Side-chain recognition between a nanobody and a surface-adhesin protein E-like domain

A phenylalanine on a loop of the target sits among residues from the nanobody's framework and all three of its complementarity-determining regions (CDRs). The target is a surface-adhesin protein E-like domain-containing protein from Burkholderiaceae, and the site continues across nonpolar strand residues to a helix bearing a tryptophan.

Target sequence: MMKTRLKLLITCLFTLSSSFAFGAWDELGSNEFITVLIDKSSIKKSGDKVQVLSMLDLKKPGVEPKTKSPVNSIIGLNEYHCGQVQYRPLEVKFMSGKRGTGKVVEDIKTPDSSFEAIASGDWPAGVYNLACRPN

Starting nanobody sequence: EVQLVESGGGLVQPGGSLTLSCAASGFSSSPSIIAWYRQAPGKKRELVAGIRPYGVLTYMDSVKGRFTISRDNAKNSVYLQMNSLRAEDTAVYYCATYSKVGADALLVWGQGTLVTVSS

This is the structural model for those sequences.
Amino acid sequence: MMKTRLKLLITCLFTLSSSFAFGAWDELGSNEFITVLIDKSSIKKSGDKVQVLSMLDLKKPGVEPKTKSPVNSIIGLNEYHCGQVQYRPLEVKFMSGKRGTGKVVEDIKTPDSSFEAIASGDWPAGVYNLACRPN
Amino acid sequence: EVQLVESGGGLVQPGGSLTLSCAASGFSSSPSIIAWYRQAPGKKRELVAGIRPYGVLTYMDSVKGRFTISRDNAKNSVYLQMNSLRAEDTAVYYCATYSKVGADALLVWGQGTLVTVSS
Repeated sequence: MMKTRLKLLITCLFTLSSSFAFGAWDELGSNEFITVLIDKSSIKKSGDKVQVLSMLDLKKPGVEPKTKSPVNSIIGLNEYHCGQVQYRPLEVKFMSGKRGTGKVVEDIKTPDSSFEAIASGDWPAGVYNLACRPN
Repeated sequence: EVQLVESGGGLVQPGGSLTLSCAASGFSSSPSIIAWYRQAPGKKRELVAGIRPYGVLTYMDSVKGRFTISRDNAKNSVYLQMNSLRAEDTAVYYCATYSKVGADALLVWGQGTLVTVSS
């Protein structure tokens, strides 16, 4: 614990700039409804496509549309078609707590989902810009 | 050009119902966040109900169980079903979208539709 915590502390001290957040999630932006976060370490490129974990942290508690259960954050694995400026969901976990905490309220897997366009300024646009950057 | 047009407002008695519609045009894809706000005379504009990404809903406390927000992406339309209306629900109702995330996020507003609840 001490050695692991010291390694994490040293890593956080060298990588922290203006945030006290720990772990894999970097904030990309927010509005009055959501904060968008990305797990940069999850980025996996395959040709013109990239998969990446993102999170939507809800400013106000929500209701998962199928089960009507309380939701406070959403973790998504999405695939981006970098040349076409499109994305599709592969898996979505609805979480009961903020910042991906609590229990999984619903876990929806959609391996055959269709790509859809990324509208300028919509929440996937910031994730696309980071995940589709050249190496 | 992105536009939102509200309709369905009118005069209704307490306990009555109305369905408001918001027609969206000029979007390349359906906005992931869309909401209804209202403004009563002399009051600040307040959030009534909203749809967030992945279809996650929110409602202000005073309308829970009485109002239902829904969308039909094929018609590019969002609806607010208002039941058990009260005098305090009298306001101009606006639909709005946040199509942007970040410090420079913009709300795009419709012109509004008046709902009057009175006997």

Every structure here, and every verdict on whether a mutation helps, harms or spares binding, is computed rather than measured. Numbering is sequential along each chain and follows no antibody scheme. Each mutant is made from the parent sequence, meaning the best design up to that point.

1. The mutant with I to Y at position 33 and P to M at position 53 is set against the parent sequence, and its predicted binding is far inferior. In the parent, binder I33 meets target F33 and I34, while binder P53 meets target I34, L56 and W123. The larger side chains may not fit, but the mutant cannot be placed reliably, and neither mutation can be blamed alone.

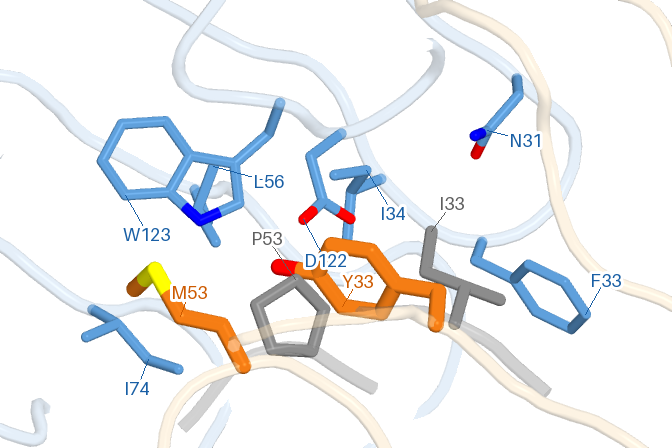
I to Y at position 33 and P to M at position 53, with old side chains gray, new ones orange, and target residues including F33, I34 and W123 blue. Each close-up shows one of several predicted models, with close polar atoms joined by dashes; the description keeps to bonds found in a majority of the models.

2. If A to L is made at position 35, the nanobody is expected to bind far worse. Either side chain at this CDR1 position touches target F33. With leucine, however, binder I33, P53 and K100 lose target F33, I34 and G121, respectively, which suggests that the extra bulk props the surfaces apart.

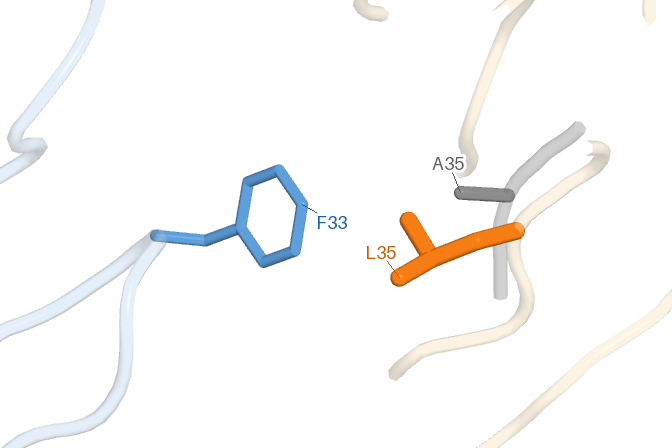
A to L at position 35, beside target F33.

3. The model says that R to K at position 52 with Y to W at position 54 greatly weakens the interface. In the parent's CDR2, R52 lies against target F33 and L58 and hydrogen bonds to the backbone of K60 and P61. Binder Y54 nestles among target L56, I74, V92, F94 and W123. No dependable structure emerges for the mutant, so the cause remains unresolved.

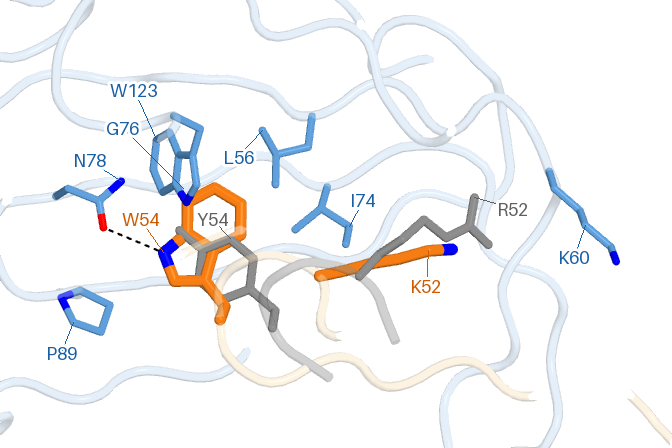
R to K at position 52 and Y to W at position 54, with target residues including L56, K60, I74 and W123.

4. Predicted binding with Y to F at position 98 worsens. This CDR3 ring still rests against target N31, E32 and F33, but without its hydroxyl it cannot hydrogen bond to E32. That bond is the likely loss in this parent.

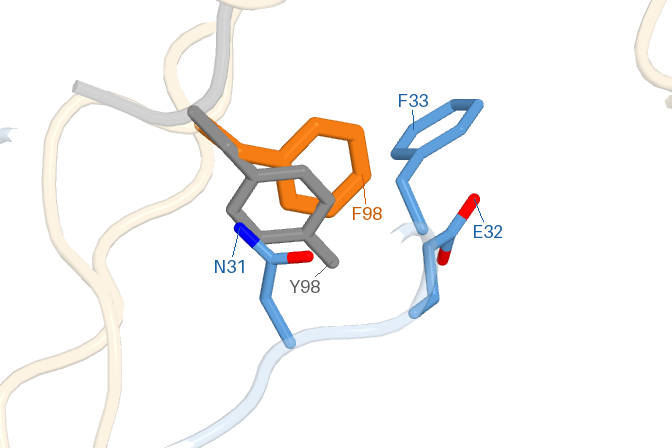
Y to F at position 98, with target N31, E32 and F33.

5. Following K to Y at position 100, the nanobody is predicted to bind much more weakly. The CDR3 lysine touches target G121, whereas tyrosine reaches N31, I34, D122 and W123 and hydrogen bonds to N31 and the G121 backbone. Meanwhile binder V101 loses its own backbone bond to G121 and its contact with target G29 and S30. Tyrosine seems to gain at its neighbor's expense.

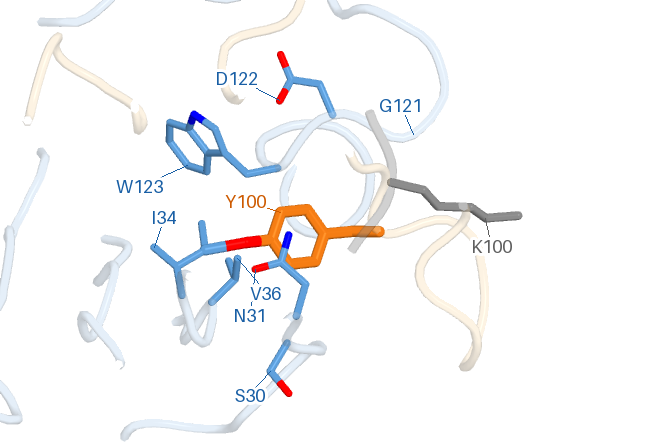
K to Y at position 100, with target residues including N31, G121, D122 and W123.

6. Set against the parent sequence, the mutant with G to N at position 102 shows inferior computed binding. The CDR3 glycine forms a backbone hydrogen bond with target S30. Asparagine gives this up and only grazes target G121, D122 and G126. Glycine's conformational freedom may be what allows the bond.

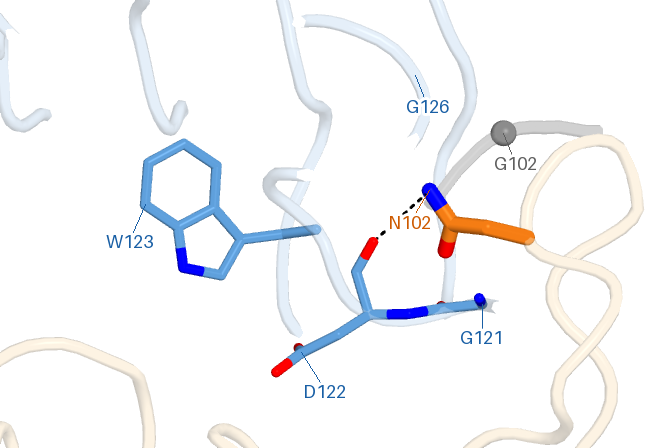
G to N at position 102, with the old binder overlaid on the new pose near target G121, D122, W123 and G126.

7. If L to F is made at position 57, the nanobody is expected to bind worse. This CDR2 residue keeps its backbone hydrogen bond with target V63, and binder R52 gains one to the backbone of target F33. The contacts do not explain the decline.

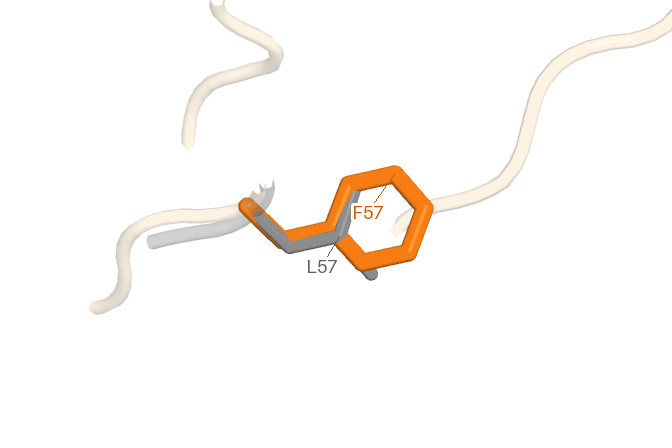
L to F at position 57, with no target residue near enough to be drawn.

8. The model says that R to L at position 52 greatly strengthens the interface. Leucine retains contact with target F33 and L58 but forfeits arginine's bonds to the K60 and P61 backbone. Binder T58 now bonds to that P61 backbone and binder L57 reaches target P65, although binder P53 leaves target I34. A compact nonpolar side chain plausibly suits this patch because it has no charge to bury. This mutant becomes the parent sequence.

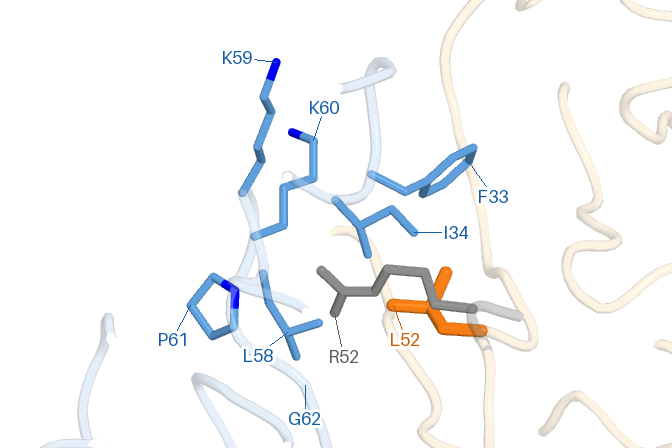
R to L at position 52, with target residues including F33, L58, K60 and P61.

9. Predicted binding with V to A at position 56 roughly holds. The CDR2 valine sits against target G62, I74 and F94, while alanine only brushes V63, P65, I74 and F94. The lost packing apparently contributes little, but with no clear gain the parent keeps valine.

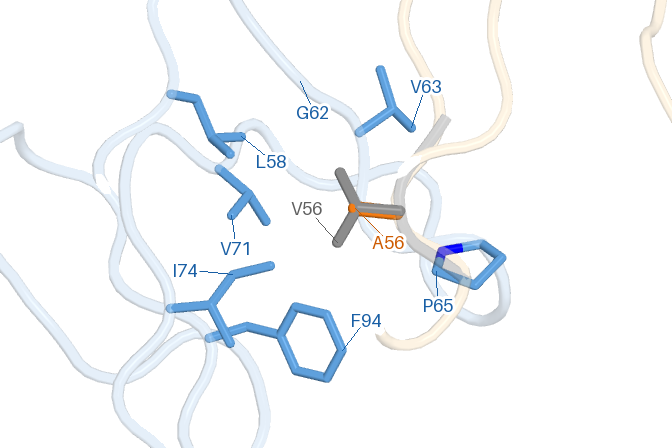
V to A at position 56, with target residues including G62, I74 and F94.

10. Following A to Y at position 35, modelled binding is much weaker. Tyrosine presses on target F33, which alanine only skims in this parent. Binder I33 and L52 both lose that ring and binder L57 loses target P65, though framework Y37 gains contact with F33. As with leucine, bulk here appears to displace better-placed neighbors.

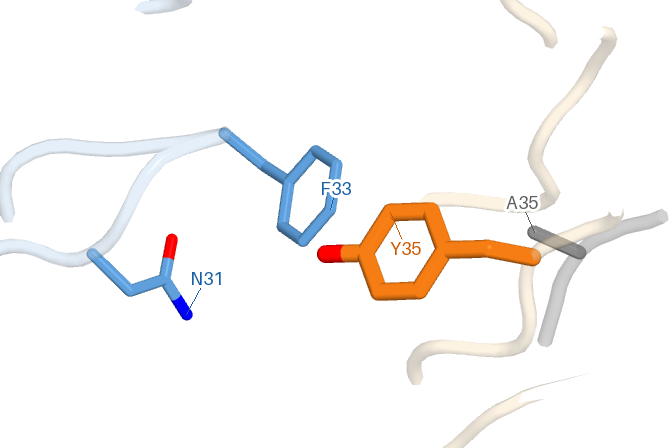
A to Y at position 35, beside target N31 and F33.

11. The mutant with P to A at position 31 is compared with the parent sequence, and its predicted binding is superior. Proline has no lasting contact, whereas alanine settles against target Y87, D122 and P124. Binder S29 and S30 also gain hydrogen bonds to target E116. Removing proline's backbone constraint may let CDR1 approach this edge of the site. The mutation is carried forward.

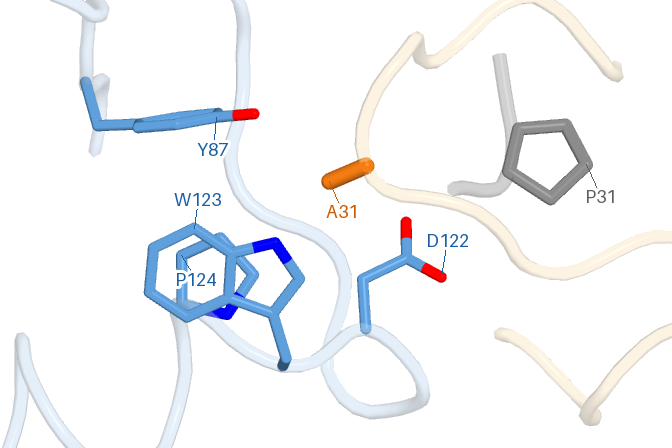
P to A at position 31, with the old binder overlaid on the new pose near target Y87, D122, W123 and P124.

12. If S to D is made at position 30, the nanobody is expected to bind about equally well. Serine hydrogen bonds to target E116 through both backbone and side chain, while aspartate scarcely reaches it. Lost bonds and like charges would ordinarily carry a cost, so the contacts leave this tolerance unexplained. Serine stays.

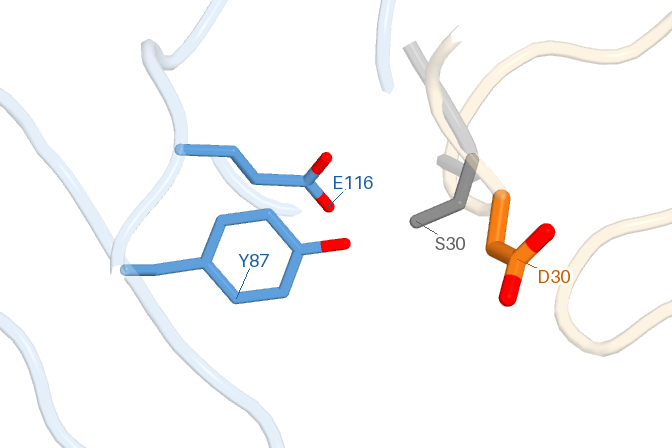
S to D at position 30, with target Y87 and E116.

13. The model says that K to Q at position 100 weakens the interface. In this parent, lysine touches target A119, forms a salt bridge with D122 and bonds through its backbone to S120. Glutamine makes only glancing contact with target G121. Binder S29 also loses its bond to target E116, although binder V101 gains target W123. Losing the positive charge may matter here.

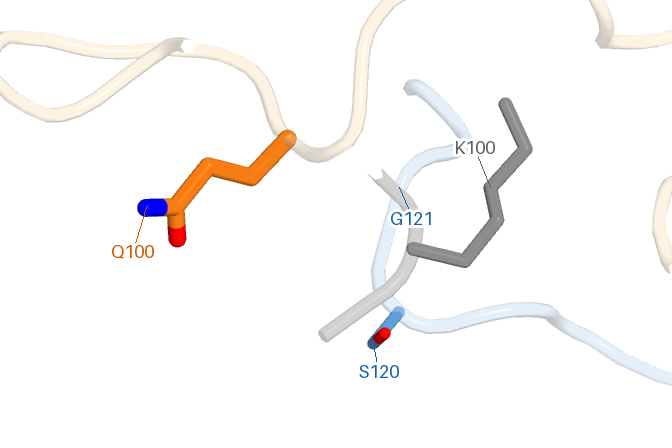
K to Q at position 100, with the old binder overlaid on the new pose near target S120 and G121.

14. Computed binding with G to M at position 55 is essentially unchanged. Glycine lies at the fringe of target P65, and methionine merely skirts V63 and P65. The added CDR2 side chain seems to find little to hold, and glycine is retained.

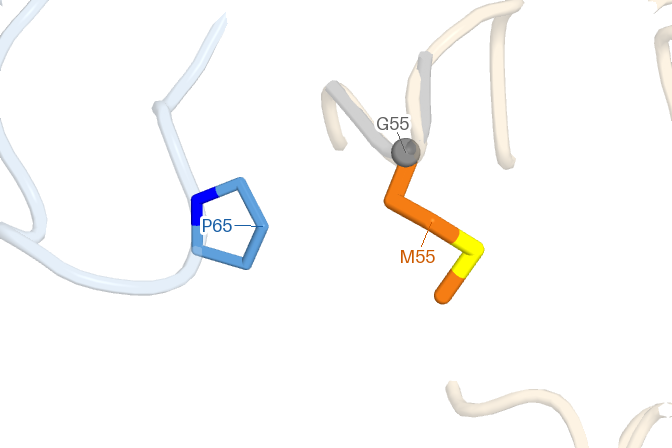
G to M at position 55, near target P65.

15. Following P to V at position 53, the nanobody is predicted to bind more weakly. Valine keeps target L56 and W123 and adds I34, while CDR3 gains contacts with target S30 and E32. In CDR1, however, S30 loses its backbone bond to target E116, A31 leaves target Y87, and A35 leaves target F33. Proline may help seat the nanobody so that CDR1 can engage.

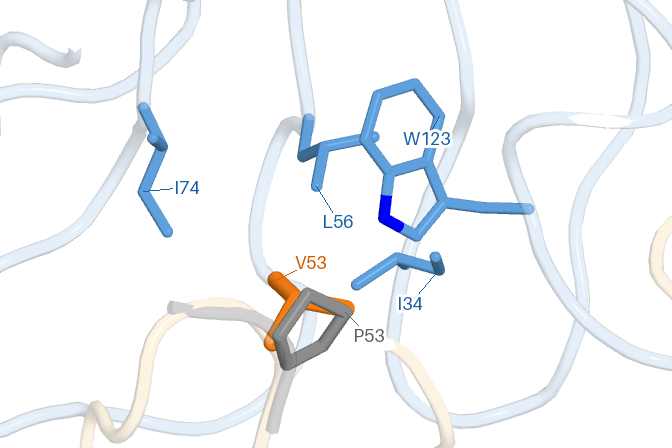
P to V at position 53, with target I34, L56, I74 and W123.

16. Set against the parent sequence, the mutant with Y to P at position 98 and L to K at position 106 shows superior predicted binding. Proline preserves contact with target N31 and F33, and this parent's tyrosine has no bond to target E32 to lose. Neither residue at position 106 engages the target steadily. Binder P53 and V101 gain target I34 and G29, respectively, and the binder's K100 backbone bonds to target N31. Binder S29, Y37 and K100 give up links to target E116, E32 and A119, respectively. Neither mutation can be credited alone, and both are carried forward.

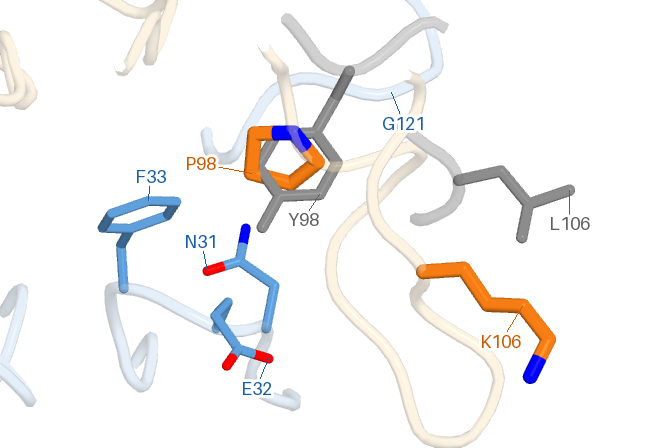
Y to P at position 98 and L to K at position 106, with target N31, E32, F33 and G121.

17. If L to W is made at position 57, the nanobody is expected to bind about as well as before. Tryptophan keeps the backbone bond with target V63 and the contact with P65, and spreads onto V63 and K68. Binder S30, P53 and V56 lose target Y87, I34 and V71, respectively, perhaps offsetting the gain. Leucine stays.

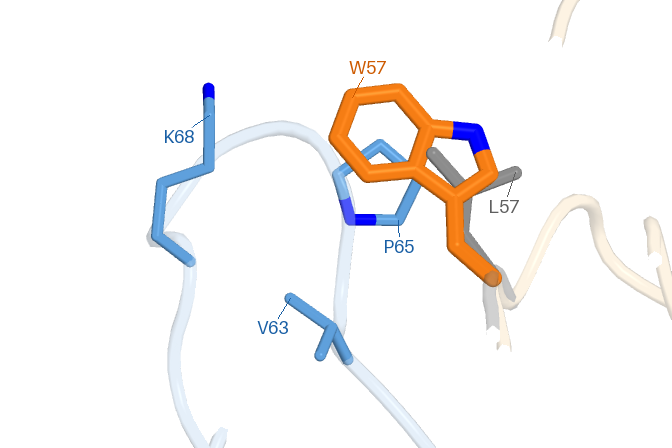
L to W at position 57, with target V63, P65 and K68.

The best design overall is mutant 16, which carries P to A at position 31, R to L at position 52, Y to P at position 98 and L to K at position 106. Its interface is modelled with confidence, and its predicted binding is far better than that of the starting nanobody.

Final nanobody sequence: EVQLVESGGGLVQPGGSLTLSCAASGFSSSASIIAWYRQAPGKKRELVAGILPYGVLTYMDSVKGRFTISRDNAKNSVYLQMNSLRAEDTAVYYCATPSKVGADAKLVWGQGTLVTVSS

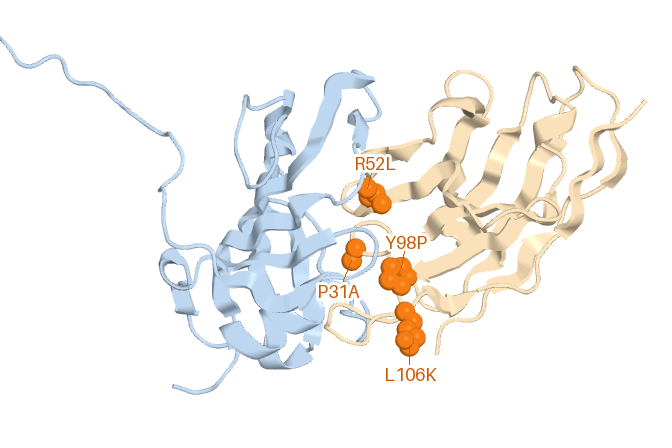
The whole final complex, with the target pale blue, the binder pale orange and side chains that differ from the start as orange spheres.

The predictions favor a binder that surrounds target F33 with closely fitted nonpolar side chains: isoleucine at position 33, a small alanine at 35 and, above all, leucine in place of arginine at 52, backed by framework Y37 and L47. Binder P53 and Y54 cover the hydrophobic surface around target L56 and W123. At the edges, the favored residues are alanine at 31, lysine at 100 and glycine at 102, with positions 57 and 102 supplying backbone hydrogen bonds. Proline at 98 and lysine at 106 are supported only as a pair.

Binder positions 30, 55 and 56 tolerate the substitutions tried, and 57 accepts tryptophan but fares worse with phenylalanine. The predictions chiefly discourage bulk at 35 and tyrosine at 100, where the new side chain reaches the target while its neighbors lose their hold.